# Designing a minibinder against Mini-ribonuclease 3

A phenylalanine stands out on a helix of Mini-ribonuclease 3 from a Clostridiales bacterium, offering a binder a broad, water-avoiding ring. Every structure and binding effect described here is inferred by computation, not observed in an experiment.

Target sequence: MESKDATQLNSLTLAFLGDAVFTLFVREKLVTEHDCKSGRLHKMASDYVCAASQARMLEGITPVLTEEEKEVARRCRNCHNPSHAKNAALSDYKKATALEGVLGFLRLTGQNERLNELMNKCTGIIDGGNGNE

Starting binder, 94 residues: MDEKLKEFIKKGNFSEEELQEAYYLIVGSLIELKELAEIDLEKAMELAYEVHKAYRNFYKSADERGIDYDELLDAMELLKIAAAEKVLKKYKNQ

Folding the sequences together gives this model.
């Protein structure tokens, strides 16, 4: 089964793919919203792609994840992490990996409508945090 | 993958001098990844695993130190996206 085969992939390989997919999504969003043509897109994107923000995103979307998506997230959260990150919570790093793994899984299995739905929810969580004026 | 890059992955945090060197090693690994995906997808996926670890450590360290590599980081992100798309395309064609 294609989805079972994809869930057997190395968790950090899924996270690599999901990181790239989400980064592209964010950059496209920012170009559309900001008439930006400079090489500063990574800096503008940092609010969405840092570990703390991605941990918040995972927490916010977990209630709407399917059982299969939750299993992918759990596996990617628990994969070996050689990081010695002292300034970020270890749980944030694991949650960011879990989010990226789910997004990579959805991309790899061709679930593009579901993928876009979740990515929109993720950016909305960060944008909503800035809506309190 | 370069032995020095493996050392940088183990450290998990980089000095400012180390970040400059790590940038070029990661870029080289991403270029290799793109090429390897055409030749040996299994090895490309193994390299993607290691490069992802290096990339995350680099980005975190640069951010924590407030080091502004704007144009270089933007180029590295675009190369990462291109490499990932190559891997995805080849995986689906097997």
């Amino acid at each position: 089964m294609e989805s079972k085969d994809a869930t057997q992939l190395n968790s950090l390989t899924l996270a690599f793919l999901g990181d790239a997919v989400f980064t592209l999504f964010v950059r496209e969003k920012l170009v559309t919203e900001h008439d930006c043509k400079s090489g500063r897109l990574h800096k503008m994107a940092s609010d969405y792609v840092c570990a703390a923000s991605q941990a918040r995103m995972l927490e916010g979307i977990t209630p709407v994840l399917t059982e299969e998506e939750k299993e992918v997230a759990r596996r990617c959260r628990n994969c070996h992490n050689p990081s010695h990150a002292k300034n970020a919570a270890l749980s944030d790093y694991k949650k960011a990996t879990a989010l990226e793994g789910v997004l990579g899984f959805l991309r790899l299995t061709g679930q593009n409508e579901r993928l876009n739905e979740l990515m929109n929810k993720c950016t909305g969580i960060i944008d909503g945090g800035n809506g309190n004026e | 993958m370069d032995e020095k890059l493996k050392e940088f992955i183990k450290k998990g945090n980089f000095s400012e001098e180390e970040l400059q060197e790590a940038y070029y090693l990661i870029v080289g690994s991403l270029i290799e990844l793109k090429e390897l995906a055409e030749i040996d997808l299994e090895k490309a996926m193994e390299l993607a695993y290691e490069v992802h670890k290096a990339y995350r450590n680099f980005y975190k360290s640069a951010d924590e130190r407030g080091i502004d590599y704007d144009e270089l980081l933007d180029a590295m992100e675009l190369l990462k996206i291109a490499a990932a798309e190559k891997v995805l395309k080849k995986y689906k064609n097997q």

That residue is target F16, and binder helices 2, 3 and 4 all meet it. Helix 3 also reaches target Y93 and E100, while helix 4 runs from target H42 past R27 to L108.

## Around the central ring

Is H52M/A84V predicted to undermine what the starting binder does well?

Prediction: Yes, it undermines it. Binder H52 and A84 both touch target F16, and H52 also hydrogen-bonds to target E100. The variant cannot be placed reliably, so losing a ring at 52 and adding bulk at 84 both remain possible causes.

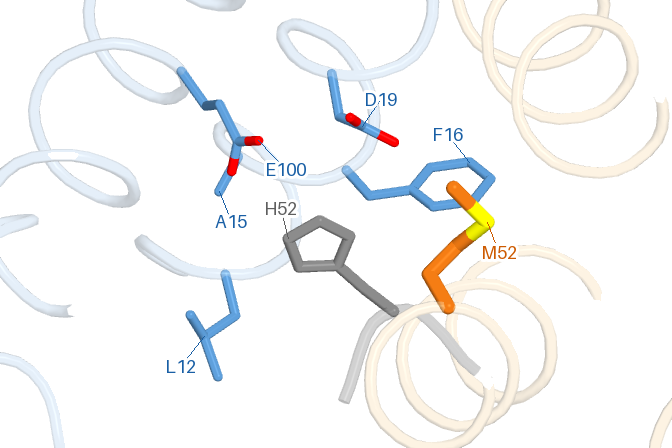
H52M on the earlier pose near target F16, D19 and E100, with the old side chain gray, the new one orange and target residues blue. These views use one predicted model apiece and draw its polar contacts as dashes; only those that persist from model to model count as bonds in the text.

What does H52Y/L73M do to the modelled interaction?

Prediction: It tightens it, and this variant becomes the parent sequence, the base for further changes. Binder Y52 keeps a ring against target F16, and M73 meets target H42 as leucine does. The binder shifts, bringing its M45 onto target F16 and its E46 into a hydrogen bond with target N10, though its E77 loses a salt bridge to target R27. Neither change can take sole credit.

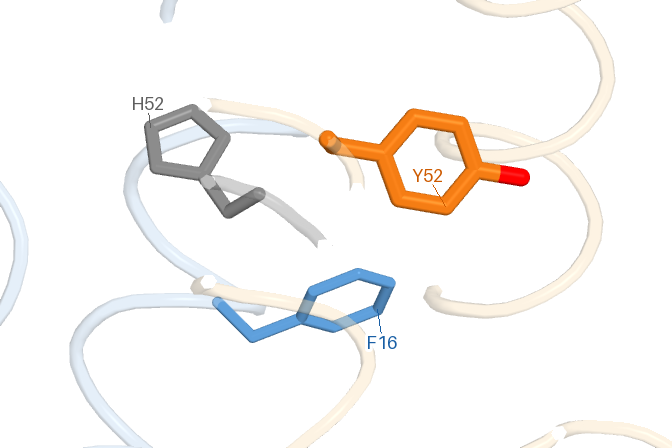
H52Y beside target F16, with the old binder laid onto the new pose.

## Along helices 3 and 4

N57E/I81R would impair predicted recognition of the target. True?

Prediction: True, severely. Binder N57 has no lasting target contact, whereas I81 rests on target L24. No dependable complex emerges, but a charged arginine plausibly suits that leucine poorly.

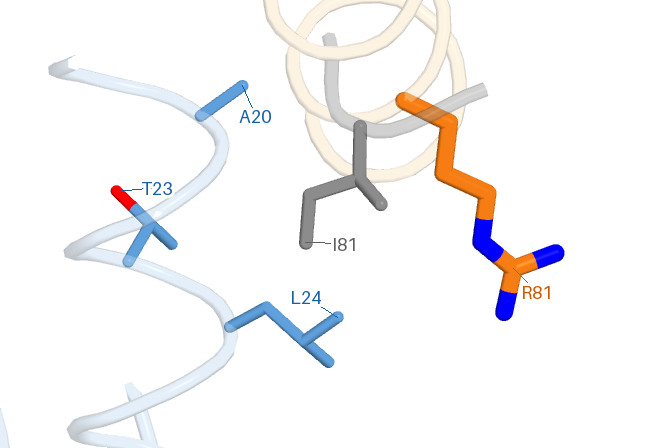
I81R on the earlier pose, near target A20, T23 and L24.

Is E42V/E85Y expected to bind better or worse than the parent sequence?

Prediction: Far worse. Binder E42 only grazes target L9, N10 and T13, and binder E85 brushes target R107. These faint contacts do not explain why the variant finds no convincing placement.

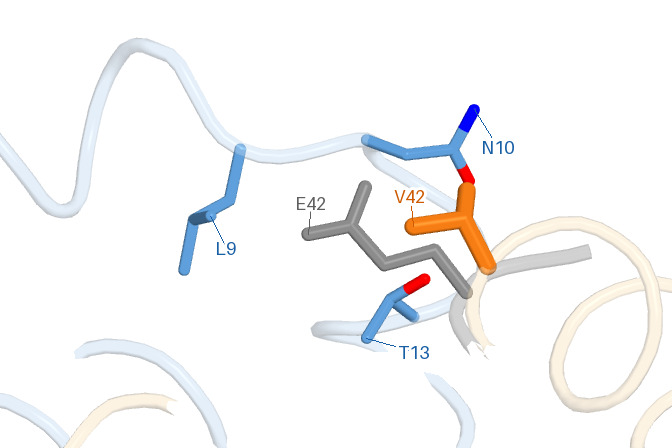
E42V near target L9, N10 and T13.

Does E50V/N57W hurt or help predicted binding?

Prediction: Neither, so the parent sequence stays. Binder E50 skims target L12 and H84, and neither new side chain holds a target contact, although the pose shifts. Added hydrophobic surface seems to offer little without a partner.

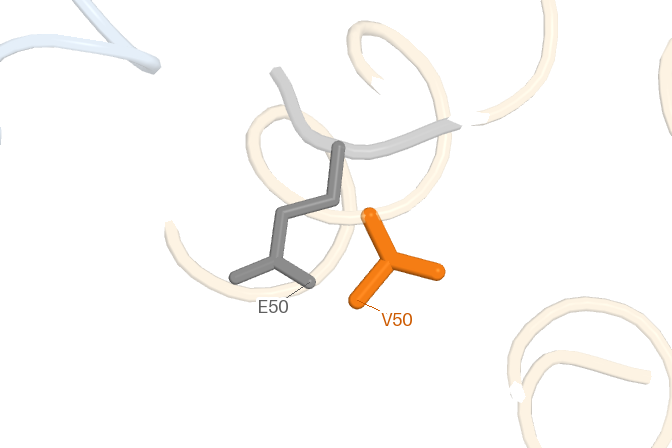
E50V with the old binder laid onto the new pose and no target residue close enough to draw.

What does M45F/E50N do to the computed strength of the complex?

Prediction: It weakens it greatly, leaving the pose uncertain. Binder M45 lies against target T13 and F16, where a rigid ring may fit less well than flexible methionine. The change at peripheral position 50 could also contribute.

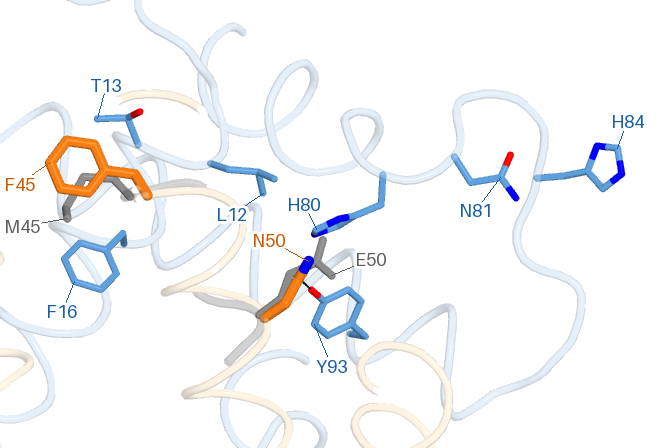
M45F/E50N with nearby target residues including L12, T13, F16 and H84.

Is Y59K/Y91W expected to undermine the parent sequence's hold?

Prediction: Yes, badly. Binder Y59 leans on target H42 and K43, and binder Y91 on target M1, L9 and L108. Lysine might repel target K43, or tryptophan might crowd its site, but there is no trustworthy pose to check.

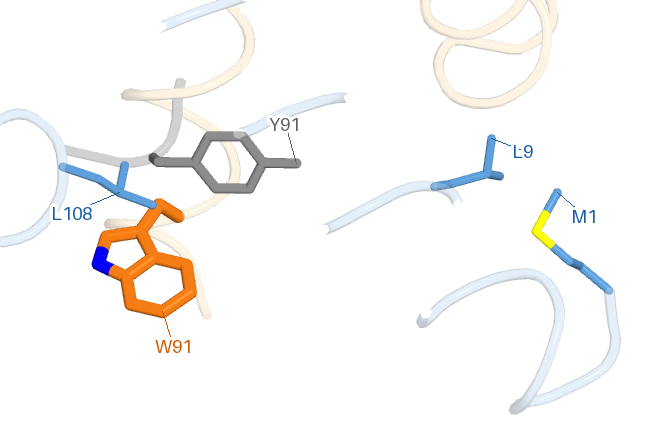
Y91W near target M1, L9 and L108.

What does E77D/L88I do to the modelled interaction?

Prediction: It tightens it, and both changes enter the parent sequence. Binder D77 forms a salt bridge with target R27, which the longer glutamate merely touches. Binder I88 keeps leucine's contacts with target L17, R107 and L108. The charge pair is a plausible reason, though this trial does not isolate it.

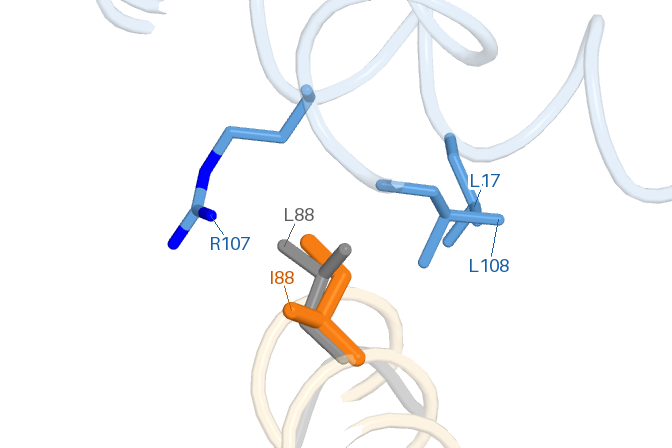
L88I near target L17, R107 and L108.

## The charged patches and their neighbors

K53M/D74M would impair predicted recognition. True?

Prediction: True, and by a lot. Binder K53 pairs with target E100, and binder D74 with target R27. The methionines still touch target Y93 and H42, respectively, but cannot form salt bridges. Losing both pairs in this pose may be costly even if neither is essential alone.

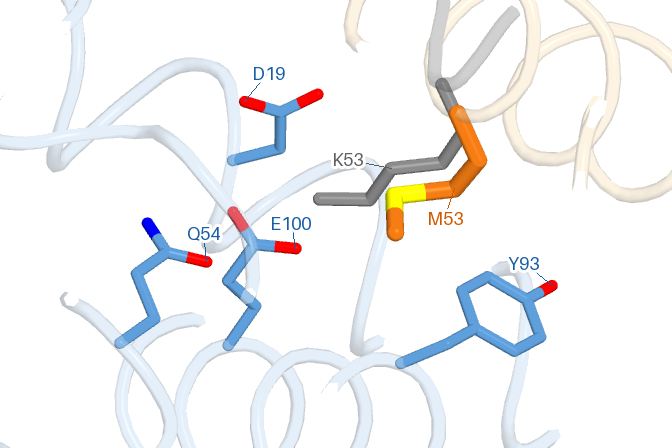
K53M near target D19, Q54, Y93 and E100.

Would K80Y/I81M be expected to bind better or worse than the parent sequence?

Prediction: Much worse. Binder K80 makes a salt bridge to target D19 and a hydrogen bond to target T23. Tyrosine hydrogen-bonds to that aspartate but cannot offset its charge, and it lets go of the threonine. Binder M81 still meets target L24, so losing the lysine is the likelier cause.

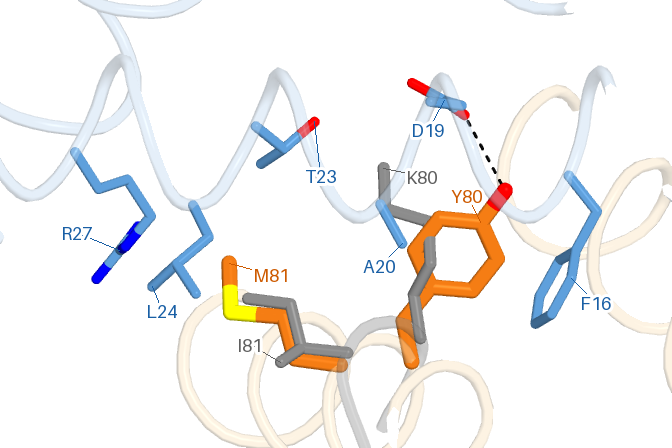
K80Y/I81M with target residues including F16, D19, T23 and L24.

Does A48E/R56L/D77S hurt or help computed binding?

Prediction: It hurts greatly, and no reliable pose remains. The changes put a charge where binder A48 meets target F16, and remove the side chains that pair with target D19 and E100 (binder R56) and target R27 (binder D77). Their effects cannot be separated.

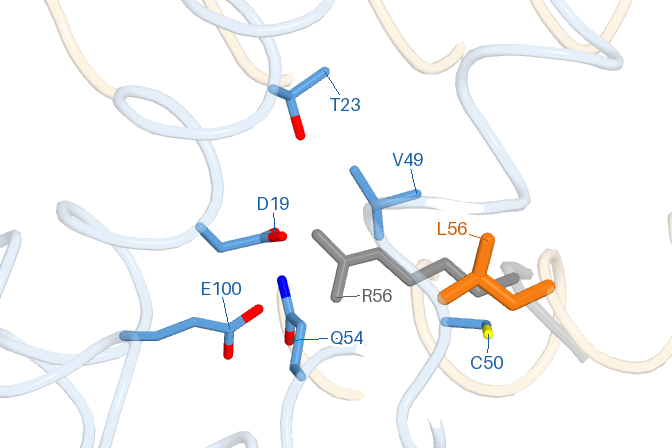
R56L with target residues including D19, V49 and E100.

What does R56Q/Y91H do to the predicted strength of the complex?

Prediction: It weakens it. Neutral binder Q56 gives up arginine's salt bridges to target D19 and E100. The smaller binder H91 keeps target M1 and L9 but no longer reaches L108. Either loss could matter in this pose.

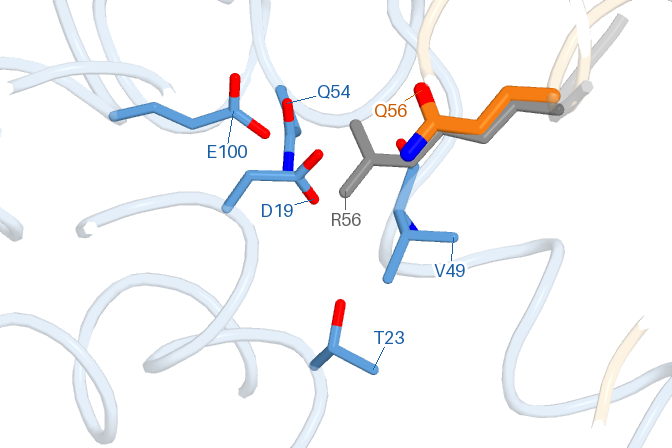
R56Q with target residues including D19, V49 and E100.

Is Y49A/K53M/A75I predicted to undermine what the parent sequence does well?

Prediction: No, it builds on it, and all three changes carry forward. Binder Y49's hydrogen bonds to target T97 and E100 vanish, as does binder K53's salt bridge. The new A49 and M53 rest on target L12, while binder I75 makes no stable target contact.

The binder resettles, bringing its L30 and L33 onto target F16. Removing a bulky tyrosine may permit a better overall fit, which could explain why K53M appears in both a loss and a gain.

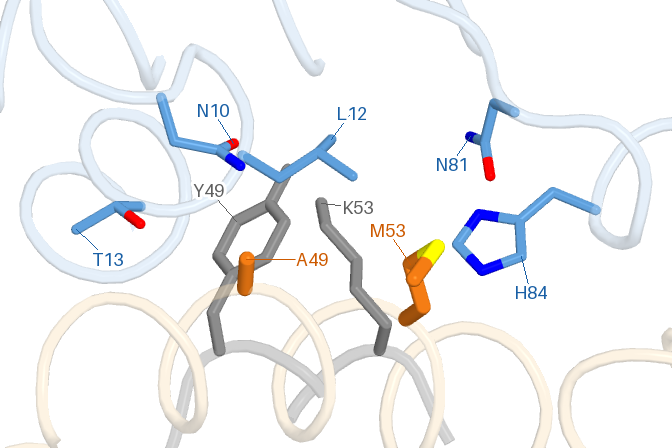
Y49A/K53M near target L12, T13 and H84, with the old binder laid onto the new pose.

What does K60R/D74M do to the modelled interaction?

Prediction: Nothing notable, and the parent sequence stays. Binder R60 reaches target H84 and Y93, which lysine does not hold. Binder M74 trades the salt bridge with target R27 for contact with target S38. Binder D77 also pairs with that arginine, perhaps cushioning the loss.

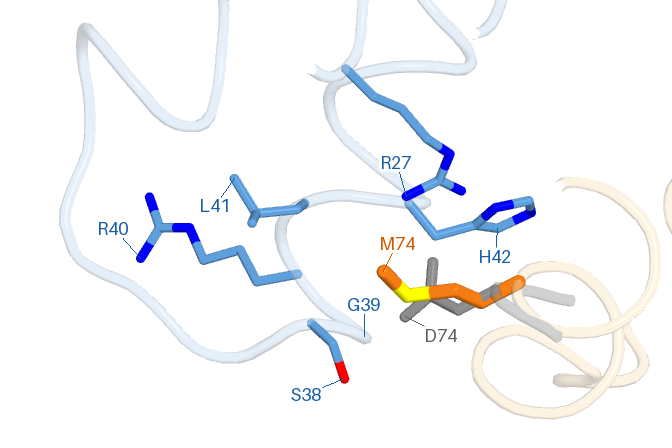
D74M with target residues including R27, S38 and H42.

R56K/K60R would impair predicted recognition. True?

Prediction: Not true; recognition stays steady, and neither change is kept. Binder R56 now lies against target Y93, whereas lysine there pairs with target D19 and E100. Binder R60 adds contact with target A85 and Y93. The new salt bridges may only repay the cost of stripping water from the charges.

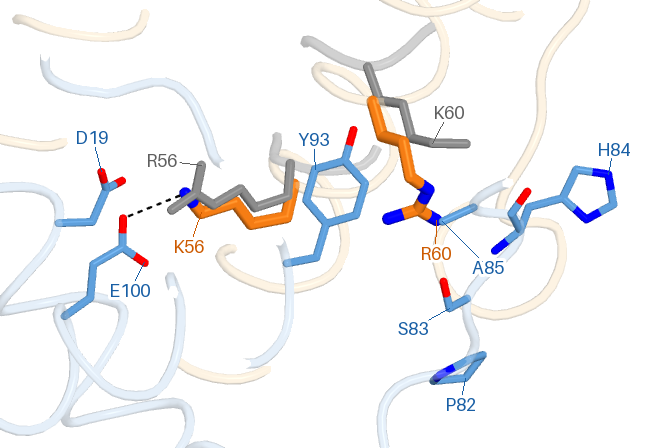
R56K/K60R with target residues including D19, A85, Y93 and E100.

Is D74M/K92Q expected to bind better or worse than the parent sequence?

Prediction: About the same, so it is set aside. Binder M74 again forfeits the salt bridge to target R27. Binder Q92 removes a positive charge beside target R107 and hydrogen-bonds to the backbone of target R107 and L108. The effects may cancel, or both may be small.

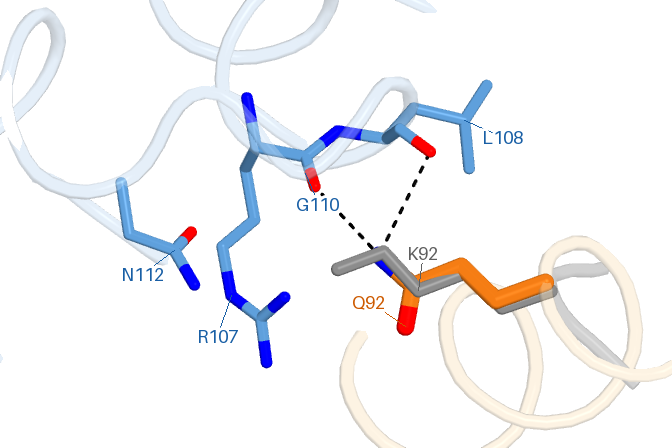
K92Q near target R107, L108, G110 and N112.

Does Y55I/R56K hurt or help predicted binding?

Prediction: Neither, and the parent sequence stands. Binder Y55 presses on target F16 and hydrogen-bonds to target D19, while isoleucine only brushes the ring. Binder K56 again pairs with target D19 and E100, possibly compensating.

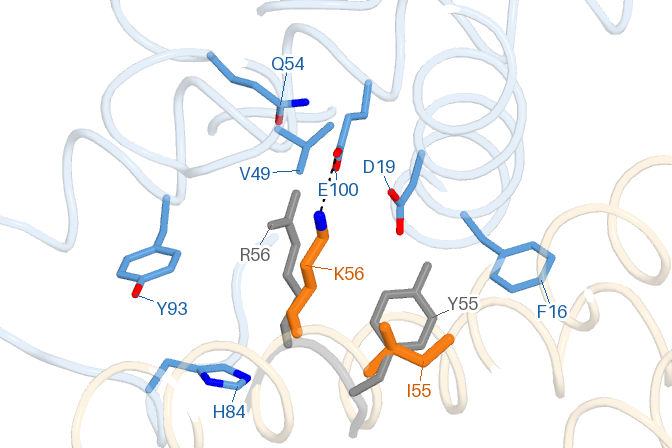
Y55I/R56K with target residues including F16, D19 and E100.

## The whole interface

The best design carries Y49A/H52Y/K53M/L73M/A75I/E77D/L88I. It is predicted to bind far better than the start, with a confidently modelled interface.

Final sequence: MDEKLKEFIKKGNFSEEELQEAYYLIVGSLIELKELAEIDLEKAMELAAEVYMAYRNFYKSADERGIDYDELMDIMDLLKIAAAEKVIKKYKNQ

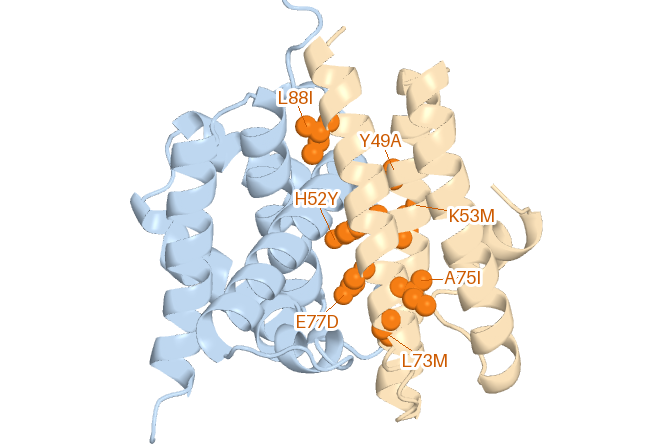
The final complex, with the target pale blue, the binder pale orange and side chains that differ from the start as orange spheres.

What does this target want from a binder?

The predictions favor a nonpolar surround for target F16: binder L30 and L33, small A48 and A84, and aromatic Y52 and Y55. The tyrosines also supply hydrogen bonds, Y52 to target T97 and E100, and Y55 to target D19. Nearby, flexible binder M45 covers target L9 and T13, while binder A49 and M53 meet target L12.

Along helix 4, they favor opposite charges, with binder D77 facing target R27 and binder K80 facing target D19. Binder I81, I88 and Y91 supply hydrophobic contact with target L24, L17 and L108, respectively.

They argue against charge at binder positions 48 and 81, bulkier rings at 45 and 91, and removing several salt bridges at once, while extra contacts from 56 and 60 bring no clear gain. Because every trial combines changes, these preferences are inferences about combinations, and a shift in pose can alter them.